Student: The target is the fimbrial protein from Photobacterium leiognathi.
Target sequence: MKKTSININFENCSESIESVKLKLSGNPDTIDSNTLLVNGDKYMGFSILFLTLDDEQLNLNGDAKVINFNDGKDKSITFSASLNQTTLDVSEGAFSARATFEVEYQ
Starting binder: MAKRFRIQFEAEGIASSNIDDSEQITEPTAEEEDDTDVEVSYDDDDPNVRKAKITYLDTGEVVNITFKVIDDN

Predicted structure:
């Protein structure tokens, strides 16, 4: 299964800031409403699952999750997106998806 | 005061009946809001790196971020 990681580095962040709050928003999947609905010709049988580096789920439209910056002086966070199968059979074809991450610090 | 900005995650791809064989392209970006100004740029020839400068219009505060997308094949 393919897993895409997204790293966000904060270039001019104060050293006193140690974490951010990250909230995921978007259209929920019809079978697993904590994951992101993908758009296709029909229901595709999978959704997008977002995880932190510690393998904790970022729930769609859930409470903001506190994400600690990486150890050391780099001010960055990483999360991943992966395809999450929801039905026994998966449809073939093109798909798209869209979500918003709200990032809050301090 | 807390500072907030929004990142749009956009994915598109081609699904296979074996989900592990599916192809996906992911493009994160920062979005301009009524209270922010956003400048987005890409760095050099690396399409997986994108930079954003977010200026909060009420305070003039600037946040500079770099996105990096990593595919784990």
Every structure and every outcome here is computed, a model's prediction of binding and not a measurement. The first step is Q24L, on the binder's strand 2. How does it do?

Tutor: It outperforms the starting design in silico, so Leu24 is carried forward in the current lead. Gln24 has only marginal contact with the target's Thr4, Leu83 and Phe95. Leu24 lies firmly against all three and also reaches the target's Lys2 and Lys3. The likely reason is polarity: a nonpolar side chain suits Leu83 and Phe95 better than an amide does.

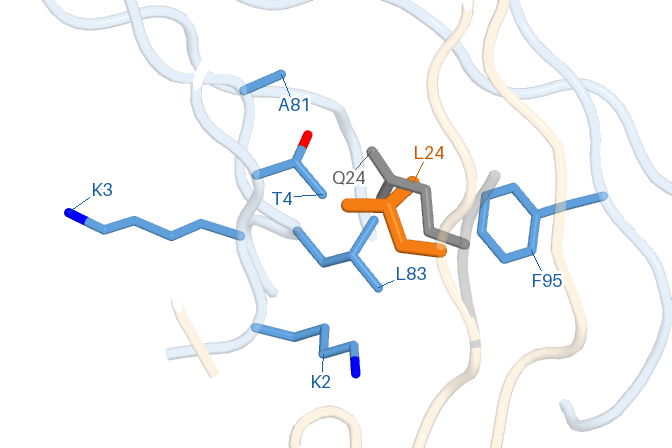
Close-up of Q24L, with the old side chain in gray, the new one in orange and the target's Lys2, Lys3, Thr4, Ala81, Leu83 and Phe95 in blue. Only one of the repeated predictions is pictured each time, with dashes for its possible hydrogen bonds; a bond that most other predictions lack is treated as absent in the text.

Student: The next step pairs two substitutions: A15L, in a loop after strand 1, and D72T, near the end of strand 5. What does the pair do?

Tutor: It is disfavored by the calculation, and the current lead stands. Ala15 touches the target's Phe46 and Phe95, and its backbone hydrogen-bonds to the backbone of Gly93. Leu15 keeps that bond and Phe46, but trades Phe95 for Val90 and Glu92. At the other site, Asp72 touches the target's Lys3 and hydrogen-bonds to Ser5; Thr72 loses the Ser5 bond, though it gains one to the backbone of Lys3. Losing a negative charge beside Lys3 may contribute, but the two substitutions can't be separated here.

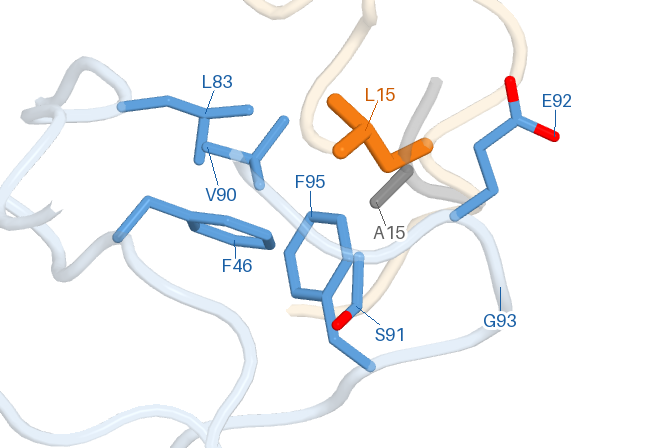
Close-up of A15L, showing the target's Phe46, Leu83, Val90, Ser91, Glu92, Gly93 and Phe95.

Student: Now A11V, on strand 1, comes together with V62I, on strand 5. Does the pair help?

Tutor: Yes, a predicted gain, and both substitutions join the current lead. Ala11 meets the target only through a backbone-to-backbone hydrogen bond with Ala97. Val11 keeps it and adds contact with the target's Ile48. Val62 has no lasting contact with the target, while Ile62 touches Glu11 and pairs with it backbone to backbone. Extra nonpolar surface against Ile48 probably helps, but the step doesn't show how the gain divides.

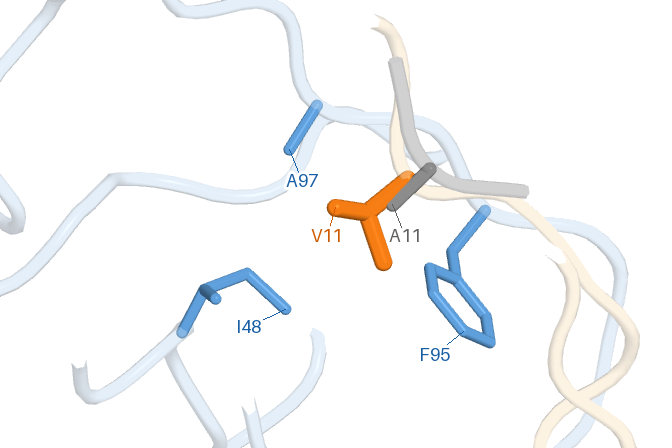
Close-up of A11V, showing the target's Ile48, Phe95 and Ala97.

Student: Two charged residues on strand 1 are replaced by aromatic ones in the next step: R6F and E10W. What is the outcome?

Tutor: A large predicted loss, so Arg6 and Glu10 stay. Phe6 still touches the same target residues as Arg6, Thr100 and Glu102. Glu10 touches the target's Ser96 and forms a salt bridge with Arg98; Trp10 touches only Arg98, and the salt bridge is gone. That lost charge pairing is a plausible cause, although R6F may share the blame.

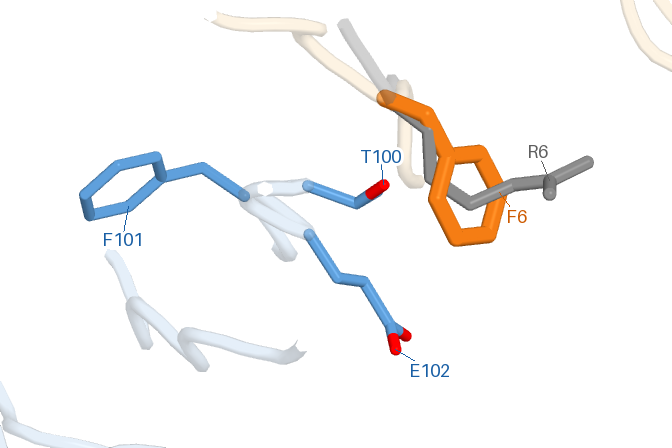
Close-up of R6F, showing the target's Thr100, Phe101 and Glu102.

Student: The next step also stays on strand 1, with V11A and E12D together. So one substitution restores the original alanine, and the other shortens an acid. Which way does it go?

Tutor: It underperforms the current lead in silico. Ala11 keeps the backbone bond to the target's Ala97 but gives up Ile48. Glu12 rests against the target's Ser96, whereas the shorter Asp12 makes only weak contact with Ser96 and Phe95. Both side chains lose reach, which probably matters, but neither can be singled out.

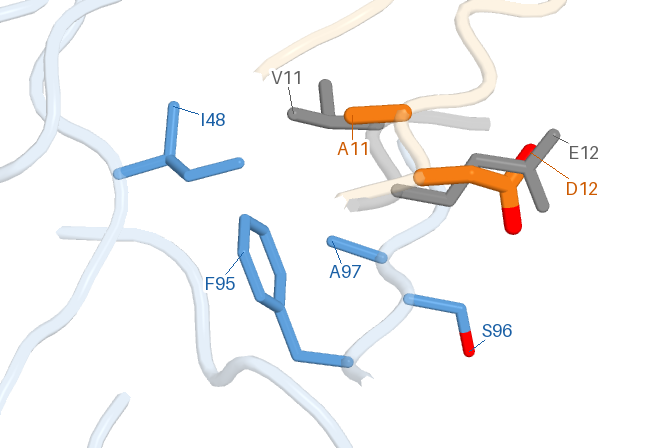
Close-up of V11A and E12D, showing the target's Ile48, Phe95, Ser96 and Ala97.

Student: A single substitution follows: F67Y, on strand 5. It adds just one hydroxyl to the ring. Does that matter?

Tutor: A great deal, according to the calculation: the predicted loss is large. Phe67 lies against the target's Thr4, Ile6 and Phe101. In the new model Tyr67 touches Ile8 instead and leaves all three. The added polar group probably sits poorly in such a largely nonpolar setting. Phe67 remains in the current lead.

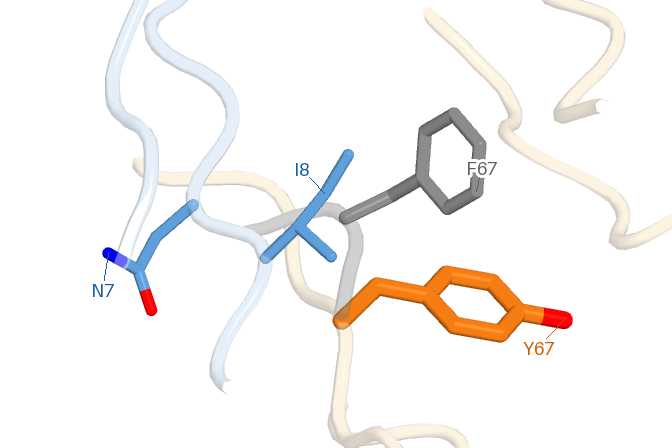
Close-up of F67Y, with the old binder laid onto the new pose, showing the target's Asn7 and Ile8.

Student: Position 15 comes up again, this time as A15F, alongside S22A in a nearby loop. What happens?

Tutor: The pair is strongly disfavored by the calculation. Phe15 keeps Ala15's contacts with the target's Phe46 and Phe95, adds Val90, and retains the backbone bond to Gly93. Ser22 is only loosely near the target's Lys2 and Leu83, and Ala22 is only loosely near Lys2. The contacts at these two sites don't account for so large a loss, and this step alone can't say which substitution causes it.

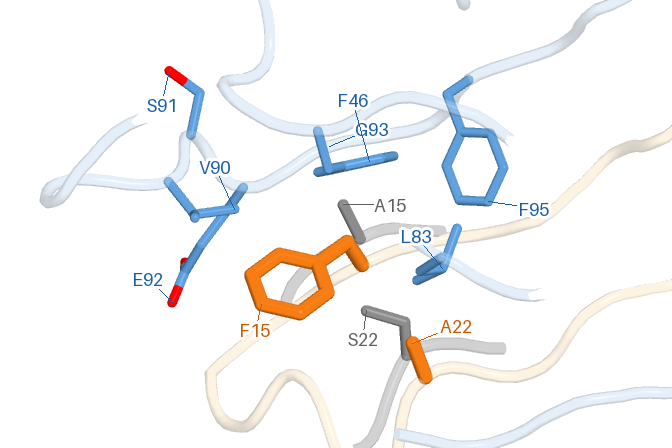
Close-up of A15F and S22A, showing the target's Phe46, Leu83, Val90, Ser91, Glu92, Gly93 and Phe95.

Student: Next, two loop positions change at once: A2D near the start of the chain, and S17L. Gain or loss?

Tutor: A predicted loss, and the current lead is unchanged. Ala2 touches the target's Gln106; Asp2 instead places a negative charge close to the target's Glu104, which is also negative. Ser17 both touches and hydrogen-bonds to the target's Glu92, and Leu17 keeps the contact without the bond. Like charges near Glu104 may be part of the cost, but the step doesn't isolate it.

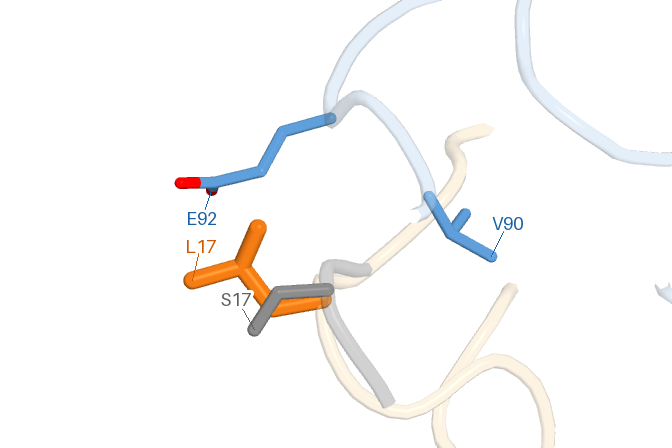
Close-up of S17L, showing the target's Val90 and Glu92.

Student: A15F now appears on its own, with Ser22 left in place. Does that change the picture?

Tutor: No, it still underperforms by a wide margin in silico, so A15F is costly without any help from S22A. Phe15 touches even more of the target here: Phe46, Leu83, Val90, Glu92 and Phe95, with the Gly93 backbone bond intact. More contact clearly doesn't guarantee a better prediction. The ring may simply be too bulky for this spot, though the contacts don't prove it.

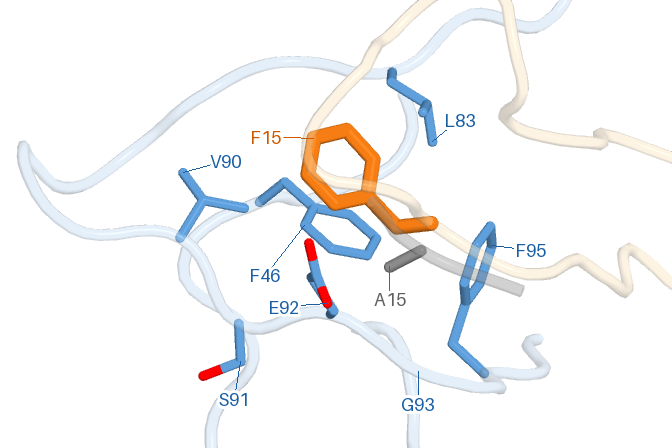
Close-up of A15F alone, showing the target's Phe46, Leu83, Val90, Ser91, Glu92, Gly93 and Phe95.

Student: The following step combines D20I, in a loop, with I62K, on strand 5. How does the calculation judge them?

Tutor: It favors them, and Ile20 and Lys62 both enter the current lead. Asp20 and Ile20 each touch the target's Met1. Ile62 and Lys62 each touch the target's Glu11 and share a backbone-to-backbone hydrogen bond with it. So the contact partners hardly change, but the chemistry does: a positive side chain near Glu11 is a sensible match, even though no salt bridge is modelled. How much each substitution contributes is unknown.

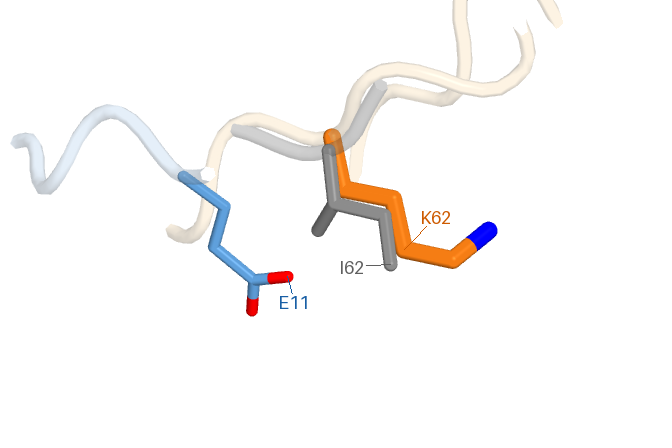
Close-up of I62K, showing the target's Glu11.

Student: Then E23M, on strand 2, is tried with I65L, on strand 5. Leucine and isoleucine are the same size, so is this a mild step?

Tutor: Not in the prediction, which shows a large loss. Ile65 touches the target's Ile8 and Phe101, while Leu65 keeps only Ile8. Glu23 has slight contact with the target's Lys2 and Phe95, and Met23 has slight contact with Lys2 alone. Losing nonpolar contact with Phe101 is a reasonable suspect, but E23M is not cleared.

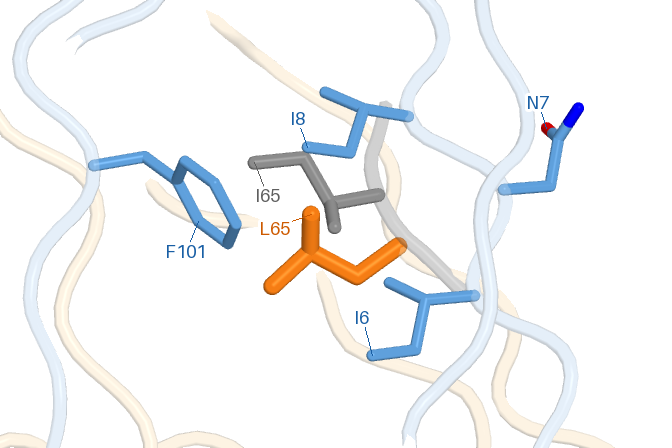
Close-up of I65L, showing the target's Ile6, Asn7, Ile8 and Phe101.

Student: Val11 is tested with something larger, V11F, together with S17Q in the loop. Does the extra size pay off?

Tutor: The pair underperforms the current lead in silico. Phe11 keeps the backbone bond to the target's Ala97 and the contact with Ile48, and it also touches Leu36, Phe50, Ala81 and Ala97. Gln17 keeps both the contact and the hydrogen bond that Ser17 makes with the target's Glu92. Meanwhile, the binder's Glu10 loses its contact and hydrogen bond with the target's Ser96. The larger ring may disturb its neighbors, though S17Q is not ruled out.

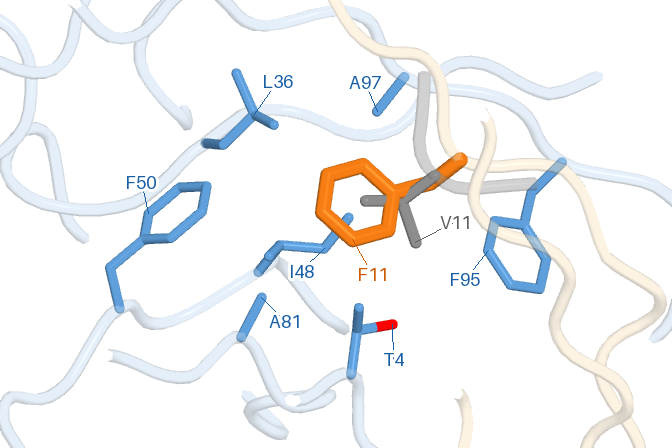
Close-up of V11F, showing the target's Thr4, Leu36, Ile48, Phe50, Ala81, Phe95 and Ala97.

Student: R6F returns in the next step, now paired with D72W at the end of strand 5. What is predicted?

Tutor: Another large loss. Arg6 touches the target's Thr100 and Glu102 and forms a salt bridge with Glu102; Phe6 keeps the contacts but can't keep the salt bridge. Asp72 forms a salt bridge with the target's Lys3 and a backbone-to-backbone hydrogen bond with Met1. Trp72 has neither, only contact with Lys3 and Thr4. Giving up two charge pairs probably hurts, in proportions this step can't reveal.

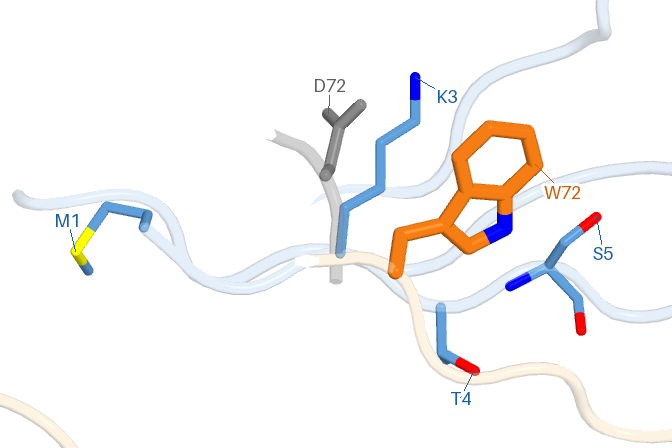
Close-up of D72W, showing the target's Met1, Lys3, Thr4 and Ser5.

Student: Now a lone substitution on strand 5, E61H. How does it fare?

Tutor: It is strongly disfavored by the calculation, despite looking busier at the interface. Glu61 only grazes the target's Glu11 and Asn12. His61 touches Phe10, Cys13 and Tyr105, and hydrogen-bonds to Tyr105 and to the backbone of Glu11. Elsewhere, the binder's Lys3 loses contact with the target's Tyr105, and Glu10 loses its hydrogen bond to Ser96. These changes don't clearly explain the size of the loss.

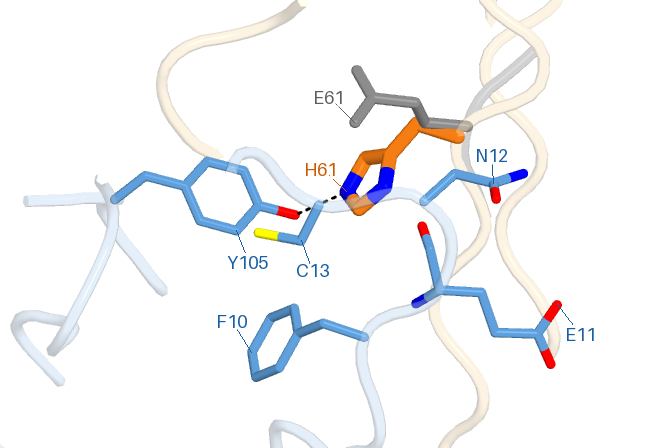
Close-up of E61H, showing the target's Phe10, Glu11, Asn12, Cys13 and Tyr105.

Student: And K68F, also alone and on strand 5?

Tutor: The predicted loss is again large, and Lys68 stays. Its backbone bonds to the backbone of the target's Ser5, and Phe68 preserves that bond while adding side-chain contact with Ser5. A nonpolar ring probably gains little from a small polar serine, but that alone doesn't explain so steep a drop.

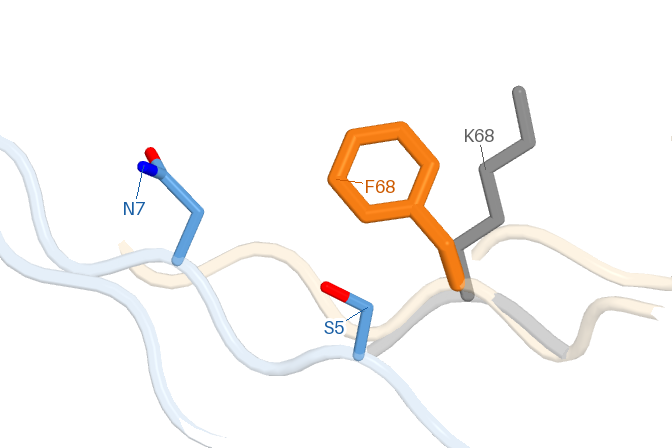
Close-up of K68F, showing the target's Ser5 and Asn7.

Student: Next come two nonpolar swaps, A2V in the first loop and I14L at the end of strand 1. Any effect?

Tutor: Essentially none: the pair scores level with the current lead, which is kept. Ala2 and Val2 both touch the target's Glu104. Ile14 touches the target's Ala94, and Leu14 touches neighboring Gly93 instead. Exchanging one nonpolar side chain for another probably changes too little to register.

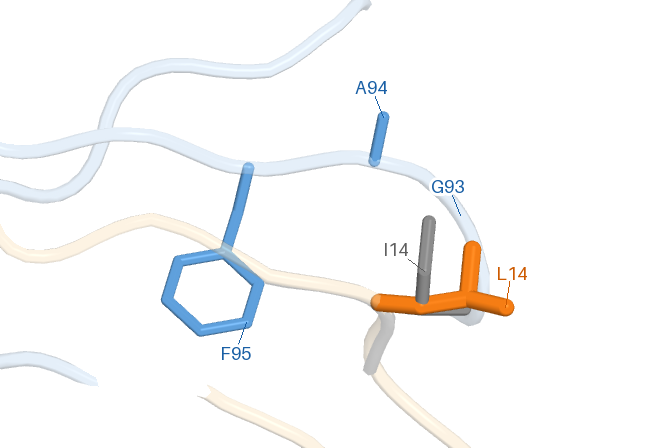
Close-up of I14L, showing the target's Gly93, Ala94 and Phe95.

Student: Position 14 then receives a charge, I14K. Is that more disruptive?

Tutor: No, the calculation sees no real difference here either, and Ile14 is retained. Lys14 has only faint contact with the target's Gly93, Ala94 and Phe95, in place of Ile14's contact with Ala94. This side chain probably contributes little to the predicted binding.

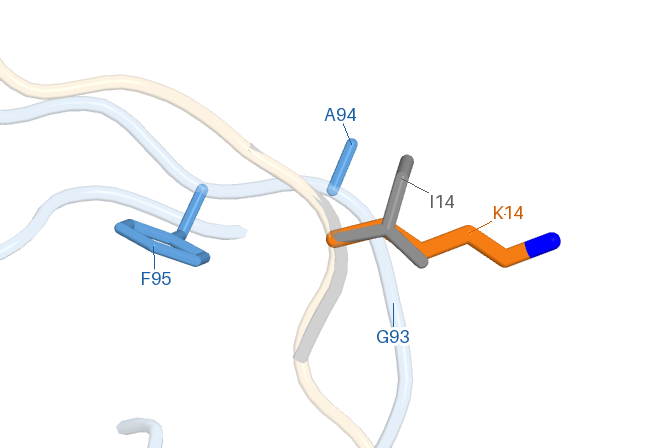
Close-up of I14K, showing the target's Gly93, Ala94 and Phe95.

Student: The last step joins A2I, in the first loop, with E10N, on strand 1. Where does it land?

Tutor: Far below the current lead in silico. Ile2 touches the target's Glu104 just as Ala2 does. Glu10 touches and hydrogen-bonds to the target's Ser96 and forms a salt bridge with Arg98; Asn10 has only a hydrogen bond to Arg98. The missing negative charge is the likelier problem, since A2V came in a step that made no difference, but E10N is never tested alone.

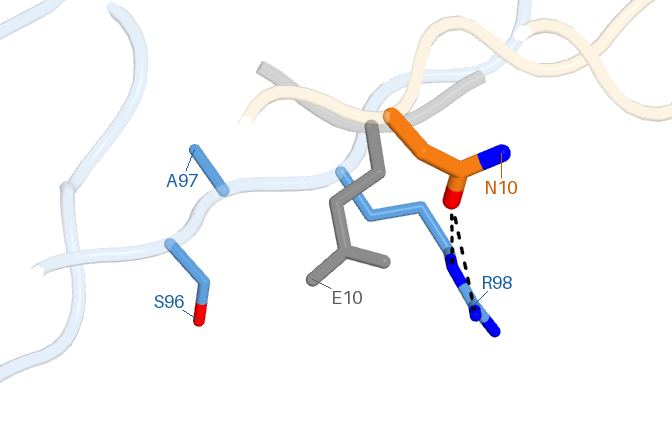
Close-up of E10N, showing the target's Ser96, Ala97 and Arg98.

Student: So which design finishes on top?

Tutor: The one that emerged from the D20I and I62K step. It differs from the start by Q24L, A11V, D20I and V62K, and it is predicted to be far better than the starting design.
Final binder: MAKRFRIQFEVEGIASSNIIDSELITEPTAEEEDDTDVEVSYDDDDPNVRKAKITYLDTGEKVNITFKVIDDN

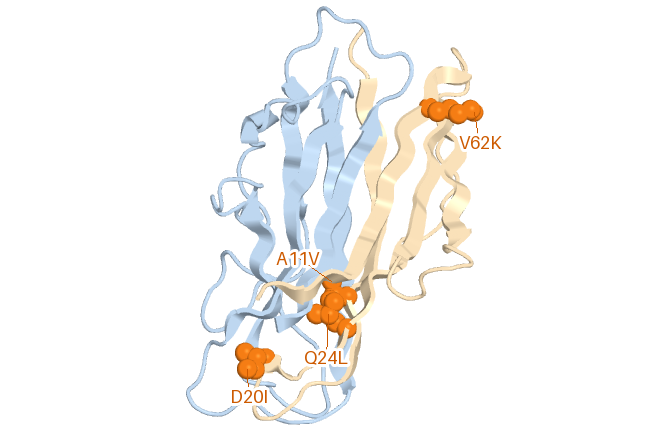
The whole final complex, with the target in pale blue, the binder in pale orange and the side chains that differ from the start as orange spheres.

Student: What does this target want from a binder, then?

Tutor: The predictions favor two edge strands that pair with the target backbone. Binder strand 1 runs along the target's Phe95 to Tyr105, and strand 5 along Met1 to Glu11. Side chains then tune that framework.

On strand 1, charge should answer charge: a positive residue at position 6 for the target's Glu102, and an acid at position 10 for Arg98. Every step that removes either charge is a large predicted loss, though always in company. An acid at position 72 likewise suits Lys3, with the same doubt.

Nonpolar side chains belong where the target is nonpolar. Leucine at 24 is the clearest gain, because it was tested alone. Phenylalanine at 67 should stay free of a hydroxyl, and isoleucine at 65 looks preferable to leucine. At position 11, valine seems a good middle size: alanine and phenylalanine both fall short, each alongside another substitution.

Student: And what should be avoided?

Tutor: Bulk at position 15, where phenylalanine alone is costly and leucine is in a losing pair. Avoid histidine at 61 and phenylalanine at 68 too, even though both add contacts. In the loops, serine at 17 is worth keeping for Glu92, and a negative charge at 2 looks unwise near Glu104, but both hints come from paired steps. Isoleucine at 20 and lysine at 62 are favored together, with the credit unsplit. Position 14 is forgiving, so design effort is better spent elsewhere.